# Nanobody designs against the FAD assembly factor SdhE

The target is SdhE from an unclassified Sandarakinorhabdus, possibly a single domain of the protein. SdhE helps attach the FAD cofactor to succinate dehydrogenase.

Target sequence: MSHDHRLRRLNFRAWHRGTKEADLLIGGFATRYAAGWNDAELRWFEAILDEQDVDVMGWAFGTIAVPPAFQGPLMDDLKKLDYVAVAMR

The site is mostly helical and takes in target Glu21, the stretch from Val54 to Ile64, and the tail from Leu81 to Arg89. The binder is a 122-residue nanobody that meets it with all three CDRs and part of its framework.

Starting nanobody: QVQLVESGGGLVQAGGSLRLSCAASGLNGRILVAGWFRQAPGKEREFVAAITLNGGIKYADSVKGRFTISRDNSKNTQYLQMNSLKPEDTAVYYCAAFVLPLGGGLRARLYWGQGTQVTVSS

The two are predicted to dock like this:
Amino acid sequence: MSHDHRLRRLNFRAWHRGTKEADLLIGGFATRYAAGWNDAELRWFEAILDEQDVDVMGWAFGTIAVPPAFQGPLMDDLKKLDYVAVAMR
Amino acid sequence: QVQLVESGGGLVQAGGSLRLSCAASGLNGRILVAGWFRQAPGKEREFVAAITLNGGIKYADSVKGRFTISRDNSKNTQYLQMNSLKPEDTAVYYCAAFVLPLGGGLRARLYWGQGTQVTVSS
Repeated sequence: MSHDHRLRRLNFRAWHRGTKEADLLIGGFATRYAAGWNDAELRWFEAILDEQDVDVMGWAFGTIAVPPAFQGPLMDDLKKLDYVAVAMR
Repeated sequence: QVQLVESGGGLVQAGGSLRLSCAASGLNGRILVAGWFRQAPGKEREFVAAITLNGGIKYADSVKGRFTISRDNSKNTQYLQMNSLKPEDTAVYYCAAFVLPLGGGLRARLYWGQGTQVTVSS
């Protein structure tokens, strides 16, 4: 799968979470950051997409502890929430 | 029920200043992200500025250096200070908030204000 095809699939998944609020957070995050990700960062986010939206959103909001496997700079970026405002349109 | 109410809009000469306010009432939660958007006639609504729970701030390129977002947490109110106003800043300005309700688990909700008109004459 080409890098470009992988990004298109990942963006589609990110924006089709089933609620407006999850789409804004997860989709907005992908829109803001994904174009600059390397393979390891893409794998991290693809693993995030396999998690329950309730958990991902709780991690981003700080209401649920982040599992060690997901801790790191990308989770720090997810917690910033500044991409949500731009995505709210 | 959360309600957002904008105020401070009006008519101003180019080069002038206005301060918009957005007061949140009925708040049963935390405002995770607060922001301002604007919509000029015949155009899509566009992002202007936002401030996050942790104090992160973002501006649209077209307003950077001229507009300042701030908040007063004691009043559940956010402000947009608009300086050096231009005719192209003419629009309806909307405040918005992404709110995490208390006791409501993990679902944030998006709220919009009614809008306030800003008109900048040349």

Residues are numbered sequentially along each chain, not by an antibody scheme. All structures and outcomes here are computational predictions, with no experimental measurements behind them. Each design makes one binder edit to the reference, meaning the best design so far, and is compared with it.

## 1. Position 100 in CDR3

With p.Leu100Ile, the design ranks about level with the starting nanobody, which remains the reference. Both isomers rest against target Phe61. Binder Ala108 gains a contact with target Glu21, and the backbone of binder Leu110 hydrogen-bonds to that glutamate, but these additions bring no clear benefit.

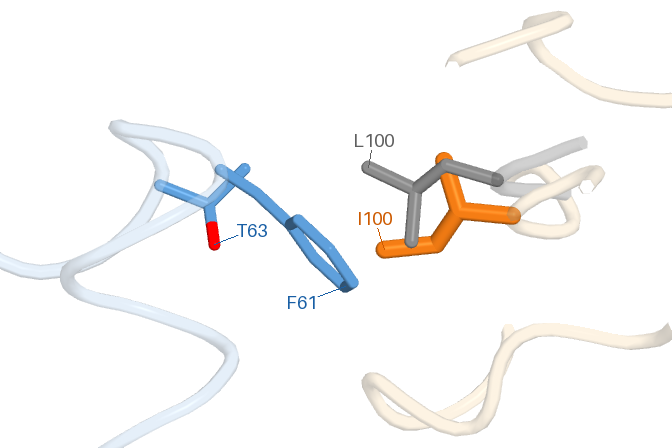
The p.Leu100Ile edit beside target Phe61 and Thr63, with the old side chain gray, the new one orange and target residues blue. Only one of the repeated predictions is pictured each time, with dashes for its possible hydrogen bonds; the discussion ignores those that don't recur across predictions.

## 2. Position 50 in CDR2

The p.Ala50Pro design ranks lower and is dropped. The alanine only grazes target Ala85, and the proline variant cannot be placed on the target with confidence. Proline restricts the backbone and lacks an amide hydrogen, so it may disturb the strand leading into CDR2.

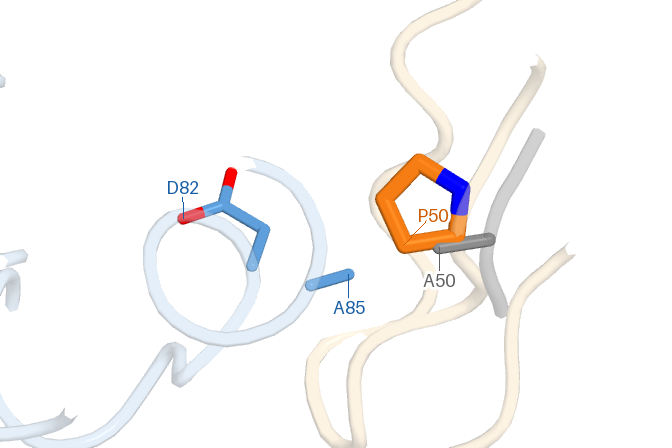
The p.Ala50Pro edit laid onto the reference pose, near target Asp82 and Ala85.

## 3. Position 53 in CDR2

Computed binding goes up with p.Leu53Val, and this design becomes the reference. The leucine has no consistent target contact, while valine just reaches target Leu81.

More changes around it. Binder Asn54 gains a hydrogen bond to the backbone of target Lys79, and binder Leu110 gains a backbone hydrogen bond to target Glu21. Binder Phe98 now meets target Met88, although binder Trp112 loses target Arg89. The smaller side chain may let CDR2 settle more closely.

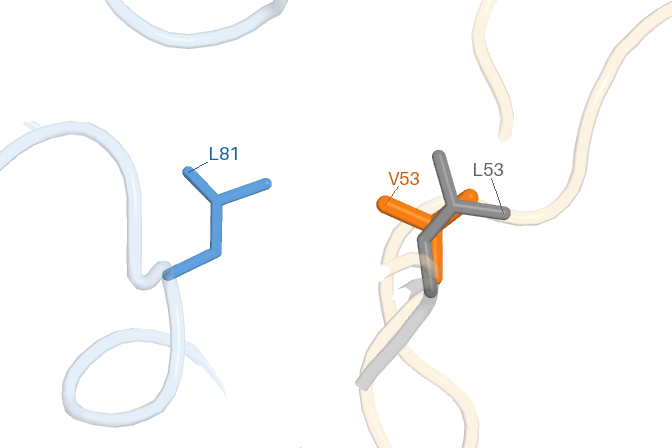
The p.Leu53Val edit next to target Leu81.

## 4. Position 98 in CDR3

The p.Phe98Tyr design is predicted to bind much more tightly and takes over as the reference. Phenylalanine lies against target Glu21, Phe61, Val84 and Met88. Tyrosine keeps the first three contacts and adds a hydrogen bond to the backbone of Glu21, while binder Trp112 regains target Arg89.

The residues differ by one hydroxyl group. The likely benefit is that the ring keeps most of its nonpolar packing while its tip finds a polar partner.

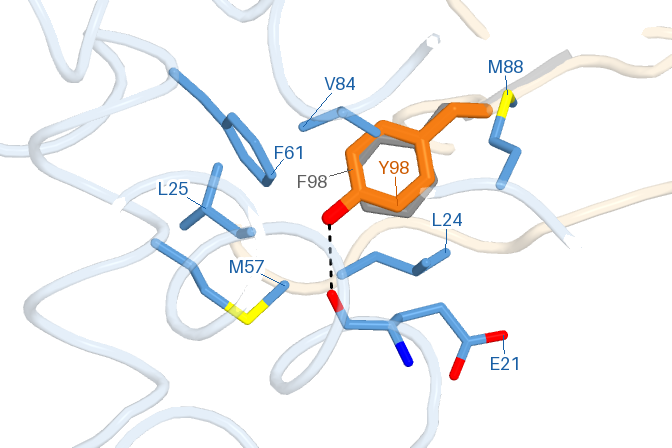
The p.Phe98Tyr edit among target Glu21, Leu24, Phe61, Val84 and Met88.

## 5. Position 32 in CDR1

After p.Leu32Ile, the nanobody is expected to be a weaker binder, so leucine stays. Isoleucine keeps the contact with target Phe61 and adds target Leu81. Binder Phe37 and Thr52 also pick up target Ala85 and Leu81, respectively. These contacts do not explain the decline, and they show that touching more residues need not improve a design.

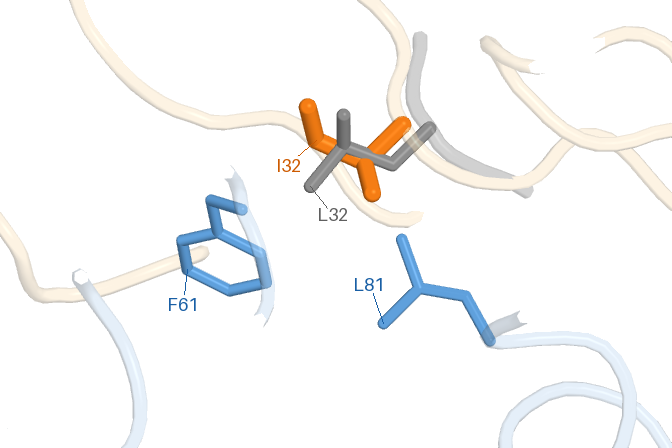
The p.Leu32Ile edit with target Phe61 and Leu81.

## 6. Position 52 in CDR2

The p.Thr52Lys design ranks far lower and is set aside. Threonine sits against target Asp82, whereas the lysine variant has no reliable binding pose. A positive charge beside an aspartate looks attractive, but the long side chain may not fit where the compact threonine does.

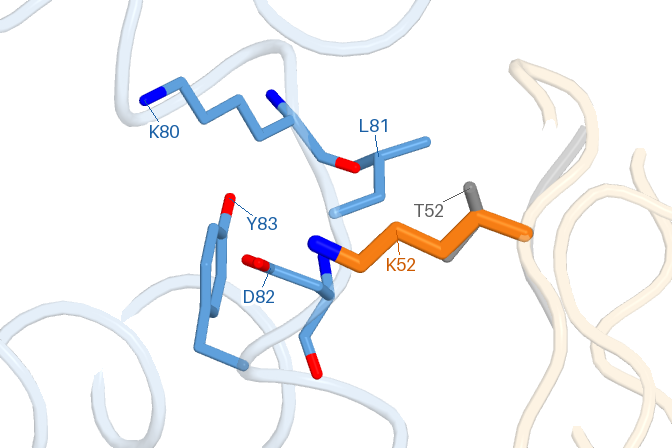
The p.Thr52Lys edit laid onto the reference pose, beside target Lys80, Leu81, Asp82 and Tyr83.

## 7. Position 100 in CDR3

Computed binding goes down with p.Leu100Val, leaving the reference unchanged. Valine touches target Phe61 just as leucine does, so the contacts offer no explanation for the loss.

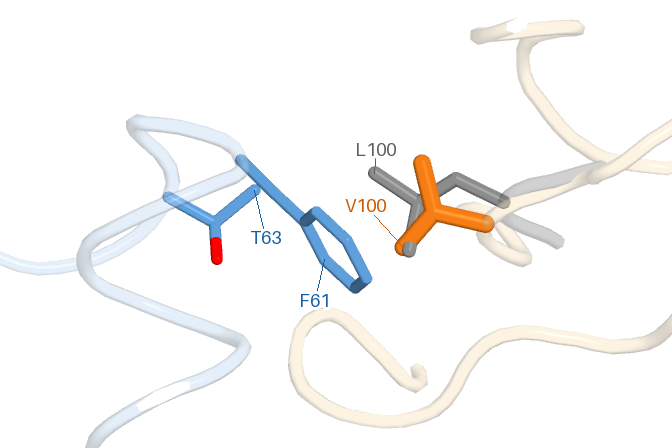
The p.Leu100Val edit near target Phe61 and Thr63.

## 8. Position 33 in CDR1

With p.Val33Tyr, predicted binding is much weaker, and the edit is not kept. Valine nestles among target Leu81, Ala85 and Met88, a nonpolar patch that suits a small branched side chain. No confident complex emerges with tyrosine, probably because its ring needs more room than the patch offers.

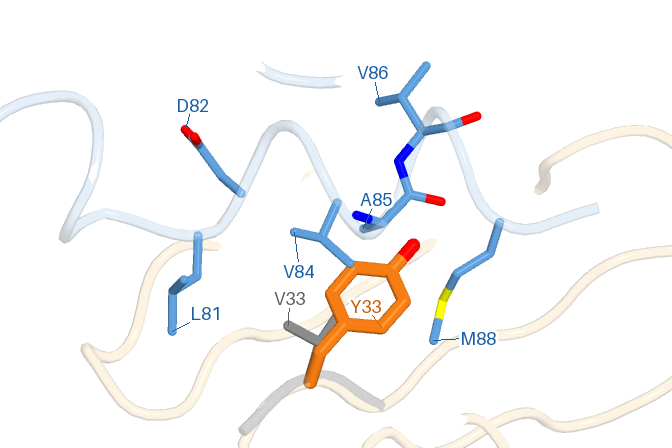
The p.Val33Tyr edit laid onto the reference pose, with target Leu81, Val84, Ala85 and Met88.

## 9. Position 107 in CDR3

The p.Arg107Lys design ranks lower, so arginine remains. In this reference the arginine only brushes target Thr19, and lysine finds no lasting partner. Keeping the positive charge is not enough to keep the ranking, though so faint a contact says little about why.

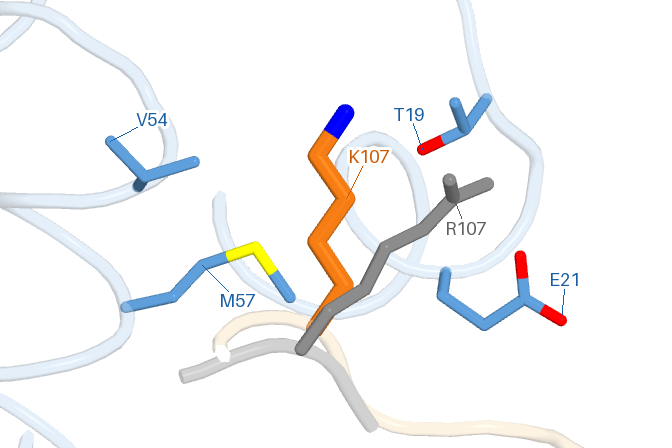
The p.Arg107Lys edit near target Thr19, Glu21, Val54 and Met57.

## 10. Position 97 in CDR3

The p.Ala97Tyr variant is expected to be a far weaker binder and is discarded. Alanine, at the base of CDR3, makes only marginal contact with target Met88. With tyrosine the pose becomes uncertain. A large ring here may crowd the nanobody's own structure or the target's tail.

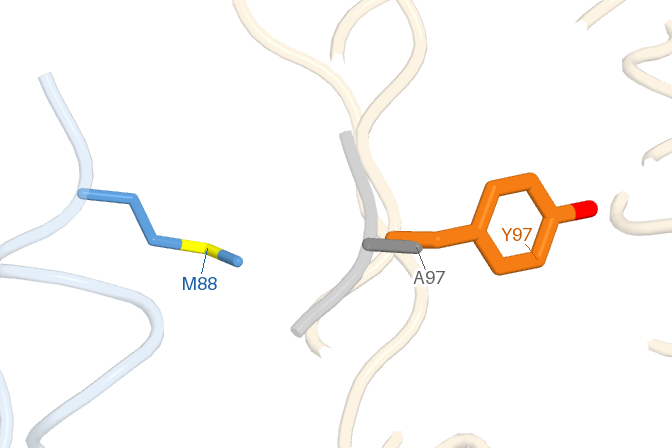
The p.Ala97Tyr edit laid onto the reference pose, next to target Met88.

## 11. Position 32 in CDR1

With p.Leu32Trp, the design ranks far lower, and the reference stands. Leucine lies against target Phe61, but the tryptophan variant yields no dependable pose. Since isoleucine also loses ground, this position seems to favor the particular shape of leucine over hydrophobicity or bulk alone.

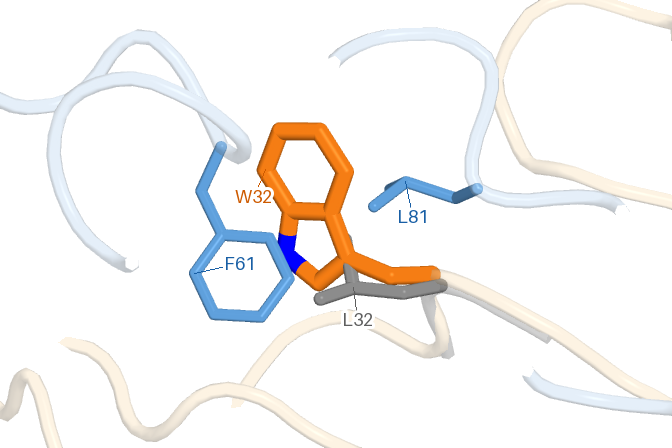
The p.Leu32Trp edit with target Phe61 and Leu81.

## 12. Position 58 in CDR2

The p.Lys58Met design is predicted to bind more tightly and becomes the reference. Lysine touches target Asp82 and Val86, but it also brings a positive charge close to target Arg32. Methionine keeps the Asp82 contact without that charge, so relief of repulsion is a plausible cause.

Elsewhere, binder Phe37 gains target Arg89, binder Leu110 comes to rest on target Glu21, and binder Thr52 loses target Asp82.

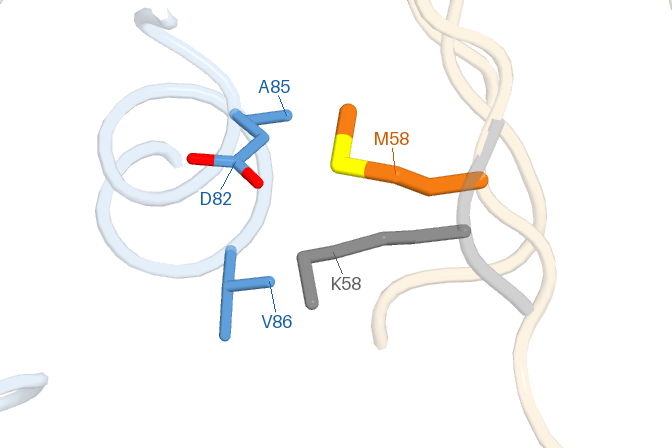
The p.Lys58Met edit beside target Asp82, Ala85 and Val86.

## 13. Position 107 in CDR3

Computed binding rises with p.Arg107Leu, which is carried into the new reference. In the Met58 background, the arginine forms a salt bridge with target Asp53 and lies along target Val54 and Met57. Leucine gives up the salt bridge and keeps both nonpolar contacts, and binder Thr52 recovers target Asp82.

Together with the lysine result, this suggests that a hydrophobic side chain suits the patch better than a long charged one. An exposed salt bridge competes with water and may contribute little.

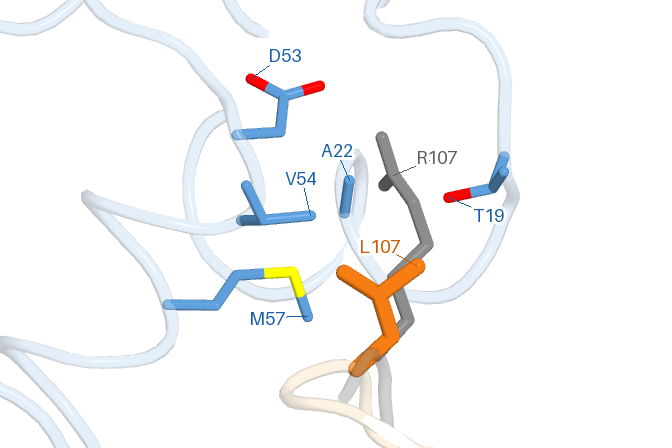
The p.Arg107Leu edit near target Asp53, Val54 and Met57.

## 14. Position 58 in CDR2

The p.Met58Glu design ranks about the same, so methionine is retained. Glutamate still touches target Asp82, now with two negative charges close together. Binder Arg45 gains a hydrogen bond to the backbone of target Arg89. Binder Phe37 trades target Arg89 for Ala85, and binder Tyr98 trades target Leu24 for Met88.

Because methionine and glutamate fare alike, losing the lysine's positive charge probably matters more than adding hydrophobicity.

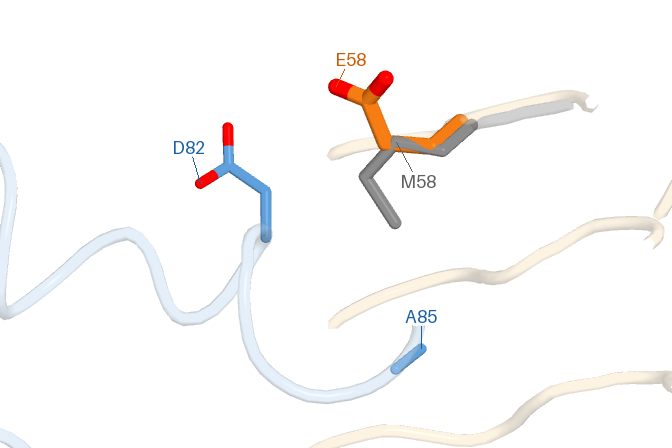
The p.Met58Glu edit beside target Asp82 and Ala85.

## 15. Position 109 in CDR3

Predicted binding is essentially unchanged by p.Arg109Lys, and the reference holds. Arginine forms a salt bridge with target Glu21 in the starting design, but by now it only skims that residue, as does lysine. Either basic side chain seems adequate for so light a contact.

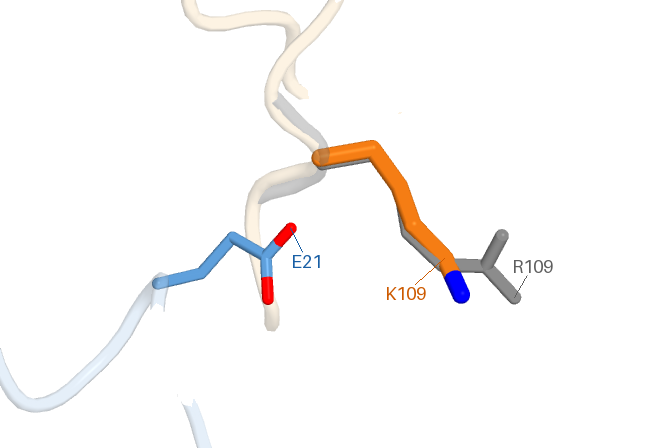
The p.Arg109Lys edit next to target Glu21.

## 16. Position 98 in CDR3

The p.Tyr98His design ranks far lower and is not adopted. Tyrosine hydrogen-bonds to the backbone of target Glu21 and fits against Glu21, Leu24, Phe61 and Val84. The histidine variant cannot be positioned reliably. Its smaller, more polar ring probably neither fills the pocket nor reaches the same backbone partner.

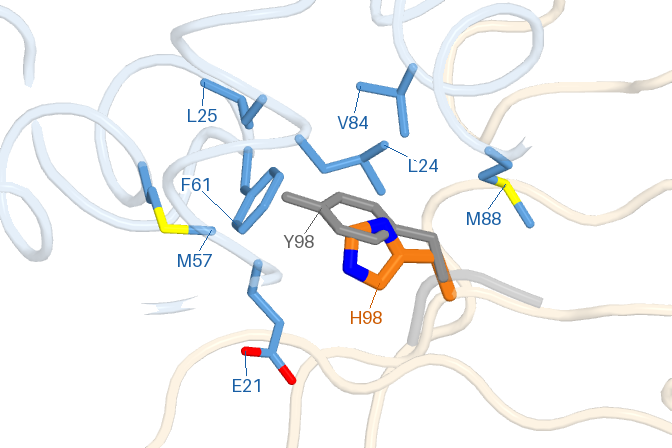
The p.Tyr98His edit among target Glu21, Leu24, Phe61 and Val84.

## 17. Position 98 in CDR3

Computed binding falls sharply with p.Tyr98Asp, so tyrosine stays. No trustworthy pose is found for the variant. Aspartate removes the ring that meets target Leu24, Phe61 and Val84, and it would put a negative charge in a largely nonpolar pocket beside target Glu21. Both effects are likely to be costly.

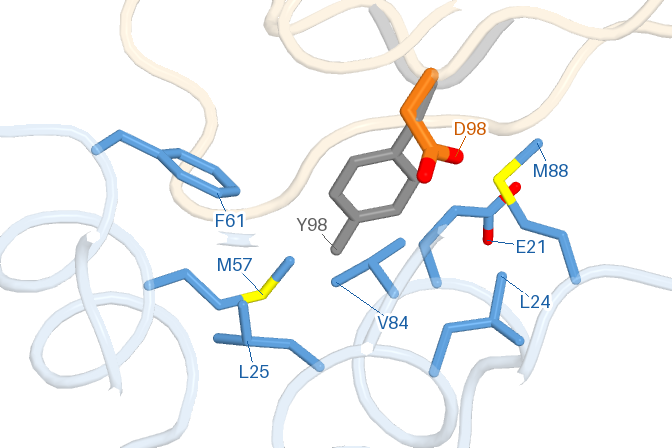
The p.Tyr98Asp edit laid onto the reference pose, among target Glu21, Leu24, Phe61 and Val84.

## 18. Position 100 in CDR3

With p.Leu100Ser, the design ranks about level with the reference, which is kept. Serine still touches target Phe61, while binder Leu106 loses target Ile64. Serine and isoleucine are both tolerated here and valine fares worse, although in different backgrounds, so no simple rule of size or polarity fits.

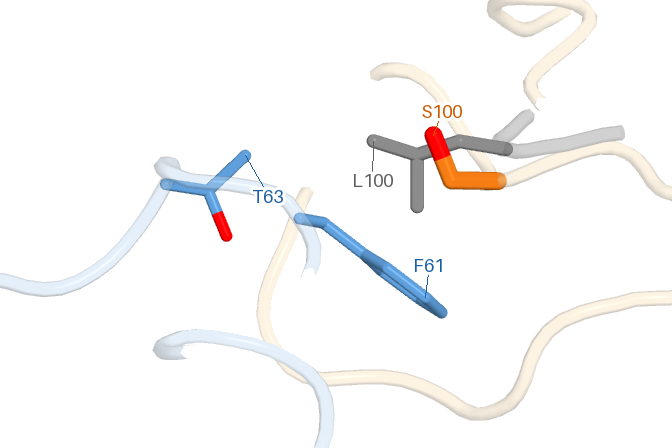
The p.Leu100Ser edit near target Phe61 and Thr63.

## The best design and what the target favors

The best design is p.Leu53Val + p.Lys58Met + p.Phe98Tyr + p.Arg107Leu. It ranks far higher than the starting nanobody, and its interface is predicted with confidence.

Final nanobody: QVQLVESGGGLVQAGGSLRLSCAASGLNGRILVAGWFRQAPGKEREFVAAITVNGGIMYADSVKGRFTISRDNSKNTQYLQMNSLKPEDTAVYYCAAYVLPLGGGLLARLYWGQGTQVTVSS

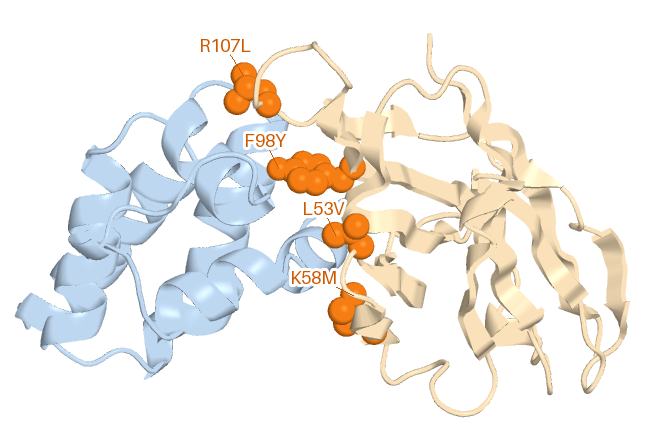
The whole final complex, with the target pale blue, the binder pale orange and the side chains that differ from the start as orange spheres.

The predictions favor a mostly nonpolar interface held in place by hydrogen bonds involving backbone atoms. Its clearest anchor is binder Tyr98, whose ring meets target Leu24, Phe61 and Val84 while its hydroxyl bonds to the backbone of Glu21. Phenylalanine ranks much lower there, as do histidine and aspartate.

Around this anchor, the predictions favor binder Leu32 against target Phe61 and Leu81, a compact Val33 against the target's tail, and Leu107 over target Val54 and Met57. In CDR2 they favor Thr52 beside target Asp82, valine at 53, and methionine or glutamate over lysine at 58. Binder Asn54 and Leu110 supply further hydrogen bonds, and framework Phe37, Phe47 and Trp112 cover the target's tail, though none of these five is tested by an edit.

The edits to avoid, on these predictions, are large aromatic rings at binder positions 32, 33 and 97, proline at 50, lysine at 52, 58 or 107, isoleucine at 32 and valine at 100. Position 100 otherwise accepts isoleucine or serine, and position 109 accepts arginine or lysine. Across these designs, side-chain fit appears to be a better guide than extra contacts or a nearby opposite charge.